# A minibinder against Leptospira Prp

Our target is Prp, a ribosomal processing cysteine protease from Leptospira. The site is a mostly helical surface, with hydrophobic side chains bordered by polar ones.

The target sequence, possibly one domain of the protein: MIRVKILRKGEEILGFESVGHASAEQGTKGSNLLCAAVGVLIQSLYLHLRKEGKAGPAEVRDGFLKFKILAGLENDPVVRTSFALVRDGLENLRDQYSSEIELIGE

Our starting point, an 87-residue minibinder: MSEEERKTLKSAFRFLVTPQYGLLLAARGRGNPNYKPPVPATPEMLKSFAEAAMTDNPEELERKLNEFFKKFSKEFDRDFEKFVKSL

Co-folded model of the target and the binder:
């Protein structure tokens, strides 16, 4: 199970957290491809926002990524648009792999 | 469009297509032929992208993506020019 949480306060985006791995039920190669797809979505979100100066440094461990939006940028258009793009991708994957992906959003 | 604005737009375009390659990987792994990305990907590109995507480390992913887009720069530049013309 991969759990993705968009950290919010109302409409303000405070950050992002992802925990877990796809199950062995997907098989080694199939499980790796789903994990890779989710991993690229969330890591690309982080990398883009870091390059744009919108996010602080991530906490990274095996199967764990967490980062925060810099203070005062919680309503920034780049932040909102980038999160919307990645959320759409994650929802598409969740709809196809509902036992493997949980989206916990505010 | 200034050259600086063009560089910024190209970086944004890379961010736009990267998640779509991720979705295509998941669709291919599940055998879903119905997913159609707005940017075409050859089997060679998908294999290289899958290899780049096998990391939980954002710094490693960034290096691998830089190598990927450099390797397929002709395809990426072509797709970027099509994107610019569609605006």
């Amino acid at each position: 199970m991969i759990r993705v949480k968009i950290l919010r306060k109302g409409e303000e985006i405070l950050g992002f957290e992802s925990v877990g791995h796809a199950s062995a039920e997907q098989g080694t190669k199939g499980s790796n491809l789903l994990c890779a797809a989710v991993g690229v979505l969330i890591q690309s979100l982080y990398l883009h926002l870091r390059k744009e100066g919108k996010a602080g440094p991530a906490e990274v461990r095996d199967g764990f990524l967490k980062f925060k939006i810099l203070a005062g940028l919680e309503n920034d258009p780049v932040v909102r648009t980038s999160f919307a793009l990645v959320r759409d991708g994650l929802e598409n994957l969740r709809d196809q792999y509902s036992s493997e992906i949980e989206l916990i959003g505010e | 469009m200034s050259e600086e604005e063009r560089k910024t737009l190209k970086s944004a375009f890379r961010f736009l297509v990267t998640p779509q390659y991720g979705l295509l990987l998941a669709a291919r792994g599940r055998g879903n032929p119905n997913y159609k990305p707005p940017v075409p990907a050859t089997p060679e590109m998908l294999k290289s992208f899958a290899e780049a995507a096998m990391t939980d480390n954002p710094e490693e992913l960034e290096r691998k993506l830089n190598e990927f887009f450099k390797k397929f720069s002709k395809e990426f530049d072509r797709d970027f020019e099509k994107f610019v013309k569609s605006l």

Every structure and binding effect you will meet here is computed, and none is measured at the bench. Each new design is built on the best so far, the working design, and compared with it. Mutations are always in the binder.

## Helix 1 and the junction of helices 2 and 3

We begin with p.Ala26Tyr in helix 1, where the alanine's backbone hydrogen-bonds to target Tyr97. Here is the call: predicted binding is down. The variant has no reliable placement on the target. A backbone bond needs no large side chain, and the ring may crowd this close approach.

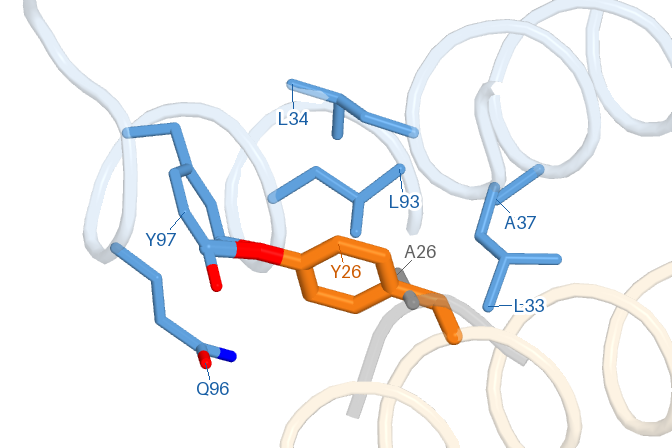
Here is p.Ala26Tyr near target Leu93, Gln96 and Tyr97, with the old side chain gray, the new one orange and the target's residues blue. Dashes in these pictures mark polar contacts in a single prediction; the discussion ignores those that don't recur across predictions.

Next come p.Pro58Lys and p.Glu62Val in helix 3. Pro58 rests against target Tyr46, Leu47 and Val60, and Glu62 against Leu47. Together they greatly weaken predicted binding, and the binding mode becomes uncertain. Perhaps a flexible, charged lysine suits that greasy patch less than a rigid proline, though the valine could also be responsible.

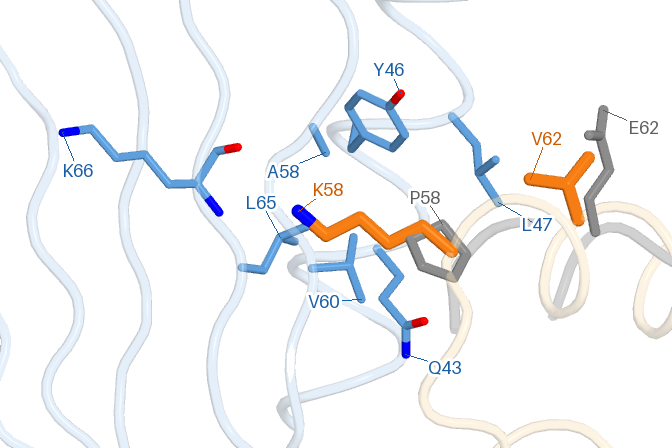
The p.Pro58Lys, p.Glu62Val variant is laid onto the earlier pose, near target Tyr46, Leu47 and Val60.

Now take p.Ala53Met with p.Met54Gly. Ala53, in helix 2, grazes target Ala36 and Val40, while Met54, in the following loop, lies against Ala36. Basically, the pair pushes predicted binding sharply downward, with no dependable pose. Adding bulk at one position may not make up for stripping its neighbour.

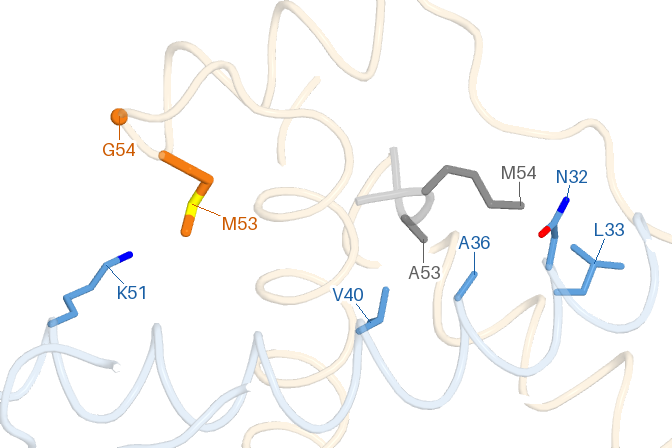
The p.Ala53Met, p.Met54Gly variant is laid onto the earlier pose, near target Ala36 and Val40.

## Along helix 1 and the loop at position 56

This design combines p.Phe15Tyr, p.Thr18Gly and p.Asp56Ser. In helix 1, Phe15 nestles among target Ser44, Leu45, His48, Ser82 and Leu85, and Thr18 brushes Val40 and Ser44. In the loop, Asp56 hydrogen-bonds to the target's Gly63 backbone, near the like-charged Asp62. I flag this one as predicted to be looser than the working design. Its placement is unclear; a buried hydroxyl, a helix-loosening glycine or a lost hydrogen bond could each contribute.

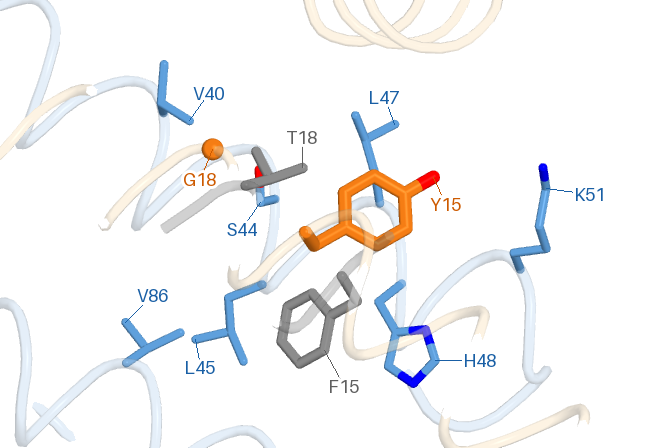
Here are p.Phe15Tyr and p.Thr18Gly near target Val40, Ser44, Leu45 and His48.

Further along helix 1 we have p.Gly22Glu and p.Arg30Gln. Gly22 just reaches target Ala37, and Arg30 leans on Tyr97. This variant is a drop, predicted to bind worse. No trustworthy pose emerges, but glutamate may lack room where glycine sat, and glutamine offers the tyrosine a shorter chain.

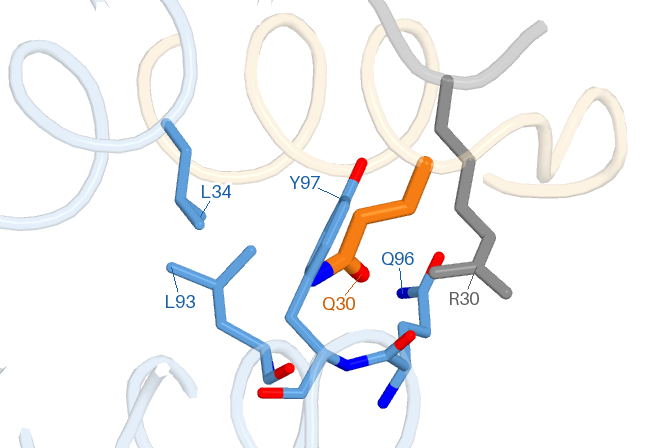
We see p.Arg30Gln, with the variant laid onto the earlier pose, near target Gln96 and Tyr97.

Then come p.Ala26Asn, p.Asp56Phe and p.Glu62Met, at residues that contact target Tyr97, Gly63 and Leu47, respectively. The call for the trio: predicted binding is down, and the pose is unresolved. Removing the like charge beside target Asp62 is again not enough, at least in this company.

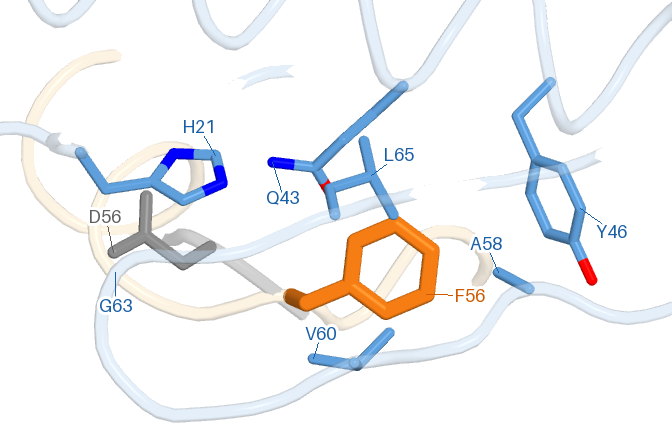
Here is p.Asp56Phe near target Gln43, Val60 and Gly63.

Consider p.Phe15Trp with p.Met54Ala, changing the ring between target Leu45 and Leu85 and the methionine against Ala36. The pair weakens modelled binding and leaves the placement in doubt. Tryptophan may overfill its pocket, or alanine may leave target Ala36 uncovered.

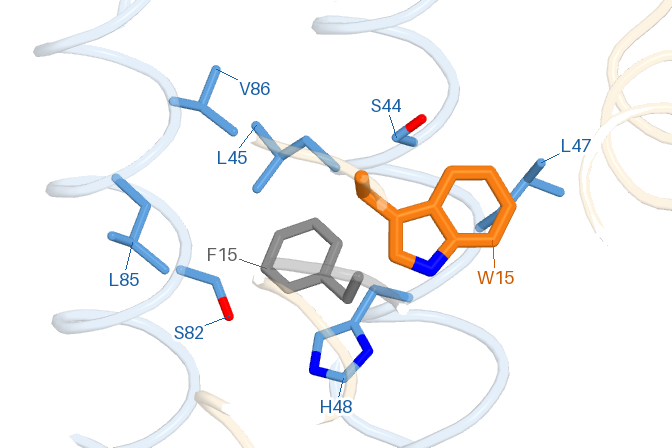
Here is p.Phe15Trp among target Leu45, His48, Leu85 and Val86.

## Helix 3 and the middle of helix 1

In helix 3 we try p.Glu59Asp and p.Leu61Phe. Glu59 has no lasting target contact, while Leu61 sits against target Val40, Gln43 and Leu47. Basically, these mutations push predicted binding upward, and both enter the working design. Phe61 keeps the leucine's partners and Asp59 stays clear of the target, although binder Pro58 loses touch with Leu47. A broader ring plausibly covers this patch better, but we cannot separate the two mutations.

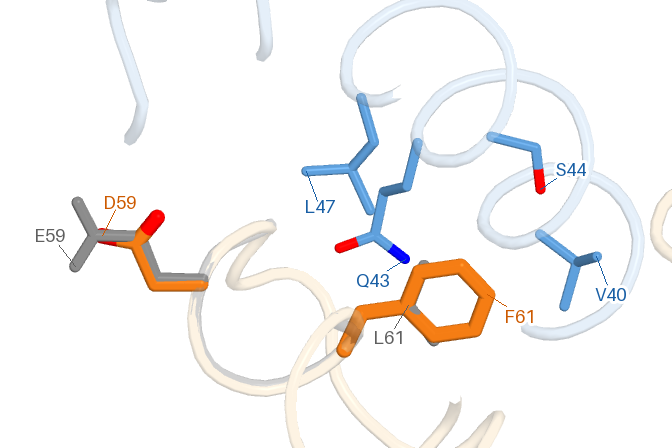
Here are p.Leu61Phe and p.Glu59Asp, with target Val40, Gln43, Ser44 and Leu47.

Back in helix 1, we have p.Phe15Leu, p.Pro19Lys and p.Gly29Ser. Phe15 occupies its pocket, now also touching target Val86; Pro19 meets Leu41, and Gly29 skims Leu33. I flag the set as predicted to be looser than the working design.

Yet look at what it gains. Lys19 adds target Leu85 and a salt bridge to Asp88, Ser29 settles on Leu33 and hydrogen-bonds to Tyr97, and binder Asp59 and Glu62 pair with target Arg50. Meanwhile Leu15 lets go of Leu45, Ser82 and Val86, and binder Ser11 loses a hydrogen bond to target Lys51. My inference is that the new polar contacts cannot repay an underfilled pocket.

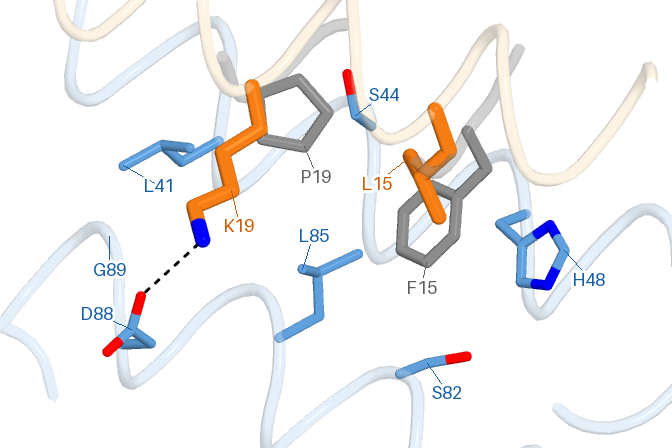
Here are p.Phe15Leu and p.Pro19Lys near target Leu41, His48, Leu85 and Asp88.

Now p.Phe61Ala alone replaces the ring against target Val40, Gln43 and Leu47. This variant is a drop, predicted to bind far worse, with no credible pose. Since both leucine and phenylalanine are accommodated here, the position seems to need hydrophobic bulk.

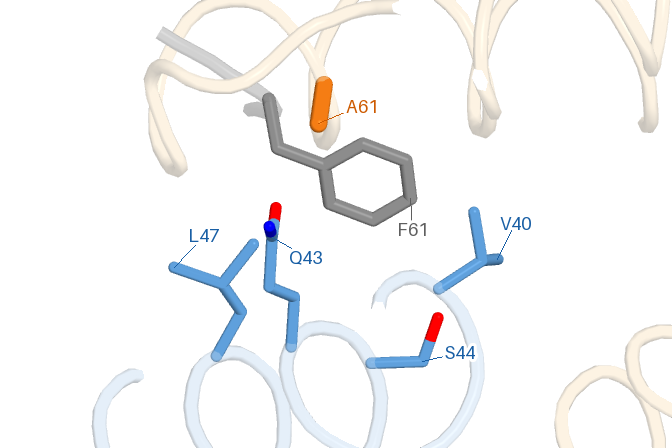
Here is p.Phe61Ala facing target Val40, Gln43 and Leu47.

Next is p.Thr18Ala, at the threonine that lightly touches target Val40 and Ser44. Here is the call: predicted binding is far down, and the placement is uncertain. Such faint contacts do not explain a loss this large. The earlier glycine also belonged to a losing design, so threonine may help shape the binding face.

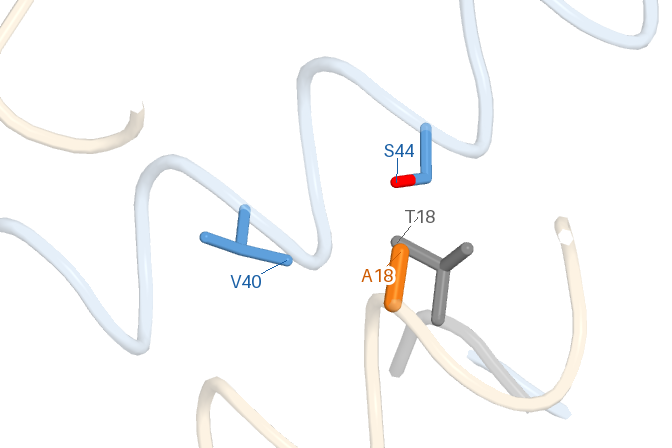
Here is p.Thr18Ala beside target Val40 and Ser44.

We move to p.Ser11Ala, p.Phe49Gly and p.Asp56Glu. Ser11 hydrogen-bonds to target Lys51, Phe49 in helix 2 covers Val40, and Asp56 lies near Asp62. The combination greatly weakens predicted binding, without a settled pose. It removes a hydroxyl and an aromatic ring while keeping the charge repulsion, so several causes are possible.

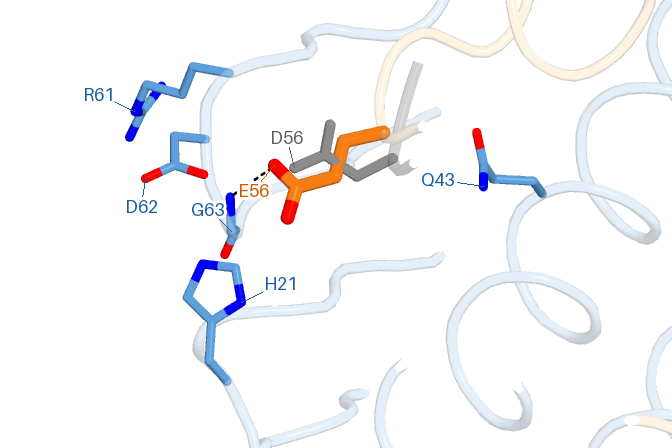
Here is p.Asp56Glu near target Arg61, Asp62 and Gly63.

## Toward the ends of helix 1

Take p.Ala27Arg, where the alanine has only glancing contact with target Tyr97. Basically, it pushes predicted binding downward. The arginine does hydrogen-bond to target Asn92, so the contacts alone do not account for this. An exposed bond may be worth less than the cost of immobilising a long side chain.

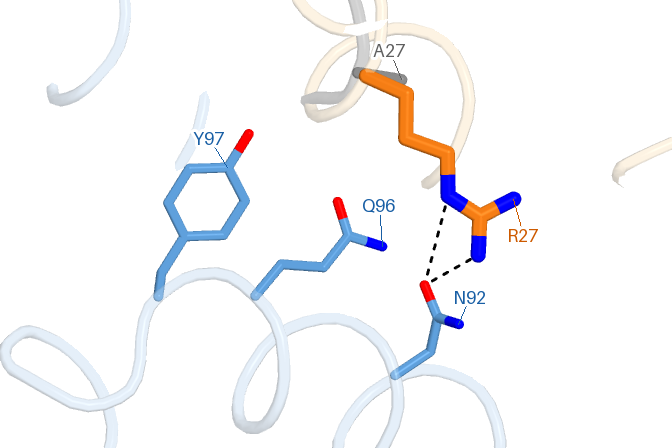
Here is p.Ala27Arg near target Asn92, Gln96 and Tyr97.

At the other end, p.Thr8Arg replaces a threonine with no consistent target contact. I flag it as predicted to be far tighter than the working design, and we carry it forward. Arg8 forms a salt bridge with target Glu52. Its length and positive charge probably let it reach a complementary partner without sacrificing an existing contact.

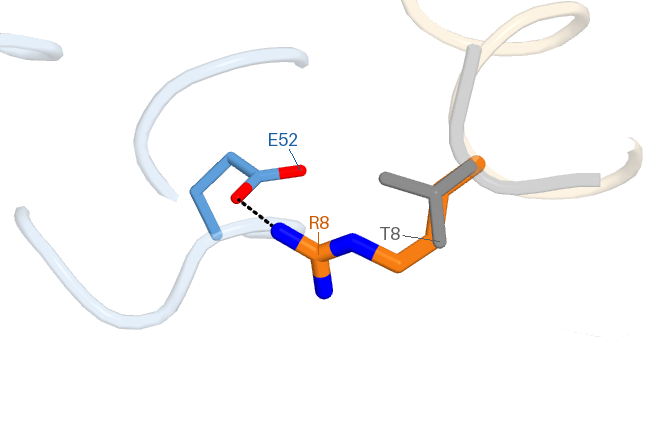
Here is p.Thr8Arg with target Glu52.

Now we combine p.Phe15Tyr, p.Leu23Phe and p.Arg30Leu. Phe15 sits in its pocket, Leu23 lies against target Gly89 and Leu93, and Arg30 against Tyr97. This variant is a drop, predicted to bind far worse, and it cannot be placed reliably. The hydroxyl may again be unwelcome, the ring at 23 too bulky, or leucine too short at 30.

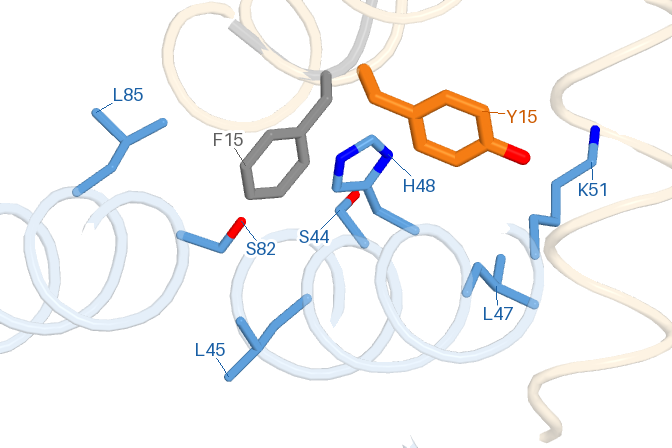
Here is p.Phe15Tyr among target Ser44, Leu45, His48 and Leu85.

Then we have p.Pro19Val, p.Arg30Lys and, in helix 3, p.Lys64Arg. Pro19 touches target Leu41, Arg30 touches Tyr97, and Lys64 has no regular partner on the target. The call: predicted binding is up, and all three are kept.

Val19 spans target Leu41 and Leu85. Lys30 retains Tyr97, and both leans on Gln96 and hydrogen-bonds to its backbone, while Arg64 stays off the target. Valine plausibly suits the two leucines, and lysine the polar rim. We cannot assign the credit, though, and lysine at 19 also reached Leu85 in a design that lost ground.

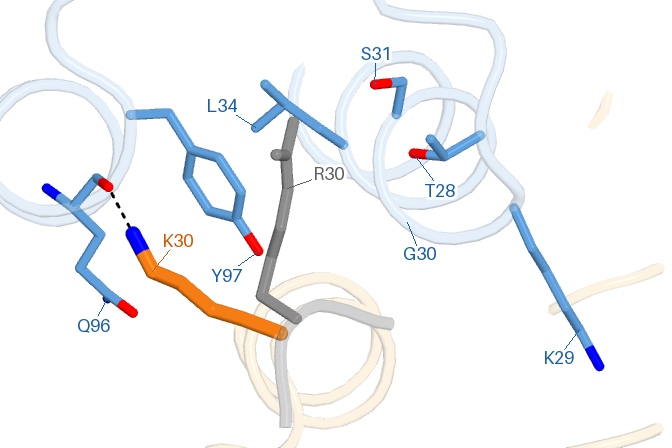
Here is p.Arg30Lys near target Gln96 and Tyr97.

## The whole interface

That design is our overall best, with a confidently modelled interface and far better predicted binding than the start. It carries p.Thr8Arg, p.Pro19Val, p.Arg30Lys, p.Glu59Asp, p.Leu61Phe and p.Lys64Arg.

Its sequence is: MSEEERKRLKSAFRFLVTVQYGLLLAARGKGNPNYKPPVPATPEMLKSFAEAAMTDNPDEFERRLNEFFKKFSKEFDRDFEKFVKSL

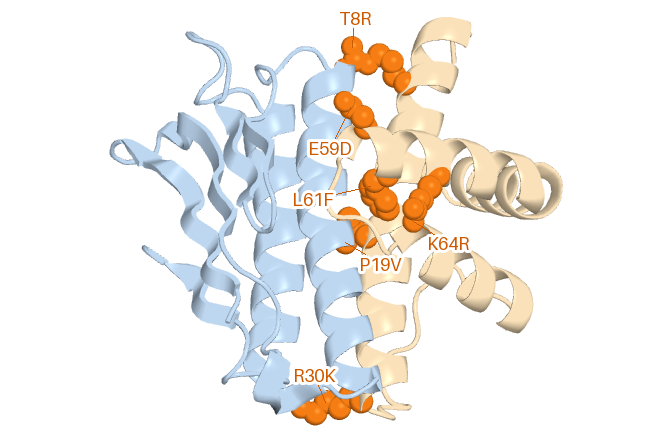
The final complex shows the target in pale blue, the binder in pale orange, and side chains that differ from the start as orange spheres.

So what does this target want? The predictions favor a well-fitted hydrophobic centre. In the binder, that means phenylalanine at 15 in the pocket lined by target Leu45, His48 and Leu85, and a large hydrophobe at 61 over Val40 and Leu47. Binder Val19, Leu23, Phe49, Met54 and Pro58 supply the surrounding nonpolar contacts, although none is tested alone.

At the rim, the predictions favor arginine at 8 to reach target Glu52 and, more tentatively, a long basic side chain at 30 beside Gln96 and Tyr97. They also favor keeping Thr18 and the small alanines at 26 and 27. The binder's loop backbone at 55 and 57 hydrogen-bonds to target Gln43 in both the starting and final models.

What they discourage is shrinking 18 or 61 to alanine, or putting tyrosine at 26 or arginine at 27. Every design that replaces Phe15 also loses ground, though always with other mutations present. And avoid judging by new hydrogen bonds or salt bridges alone, because a design can gain them and still be predicted to bind worse.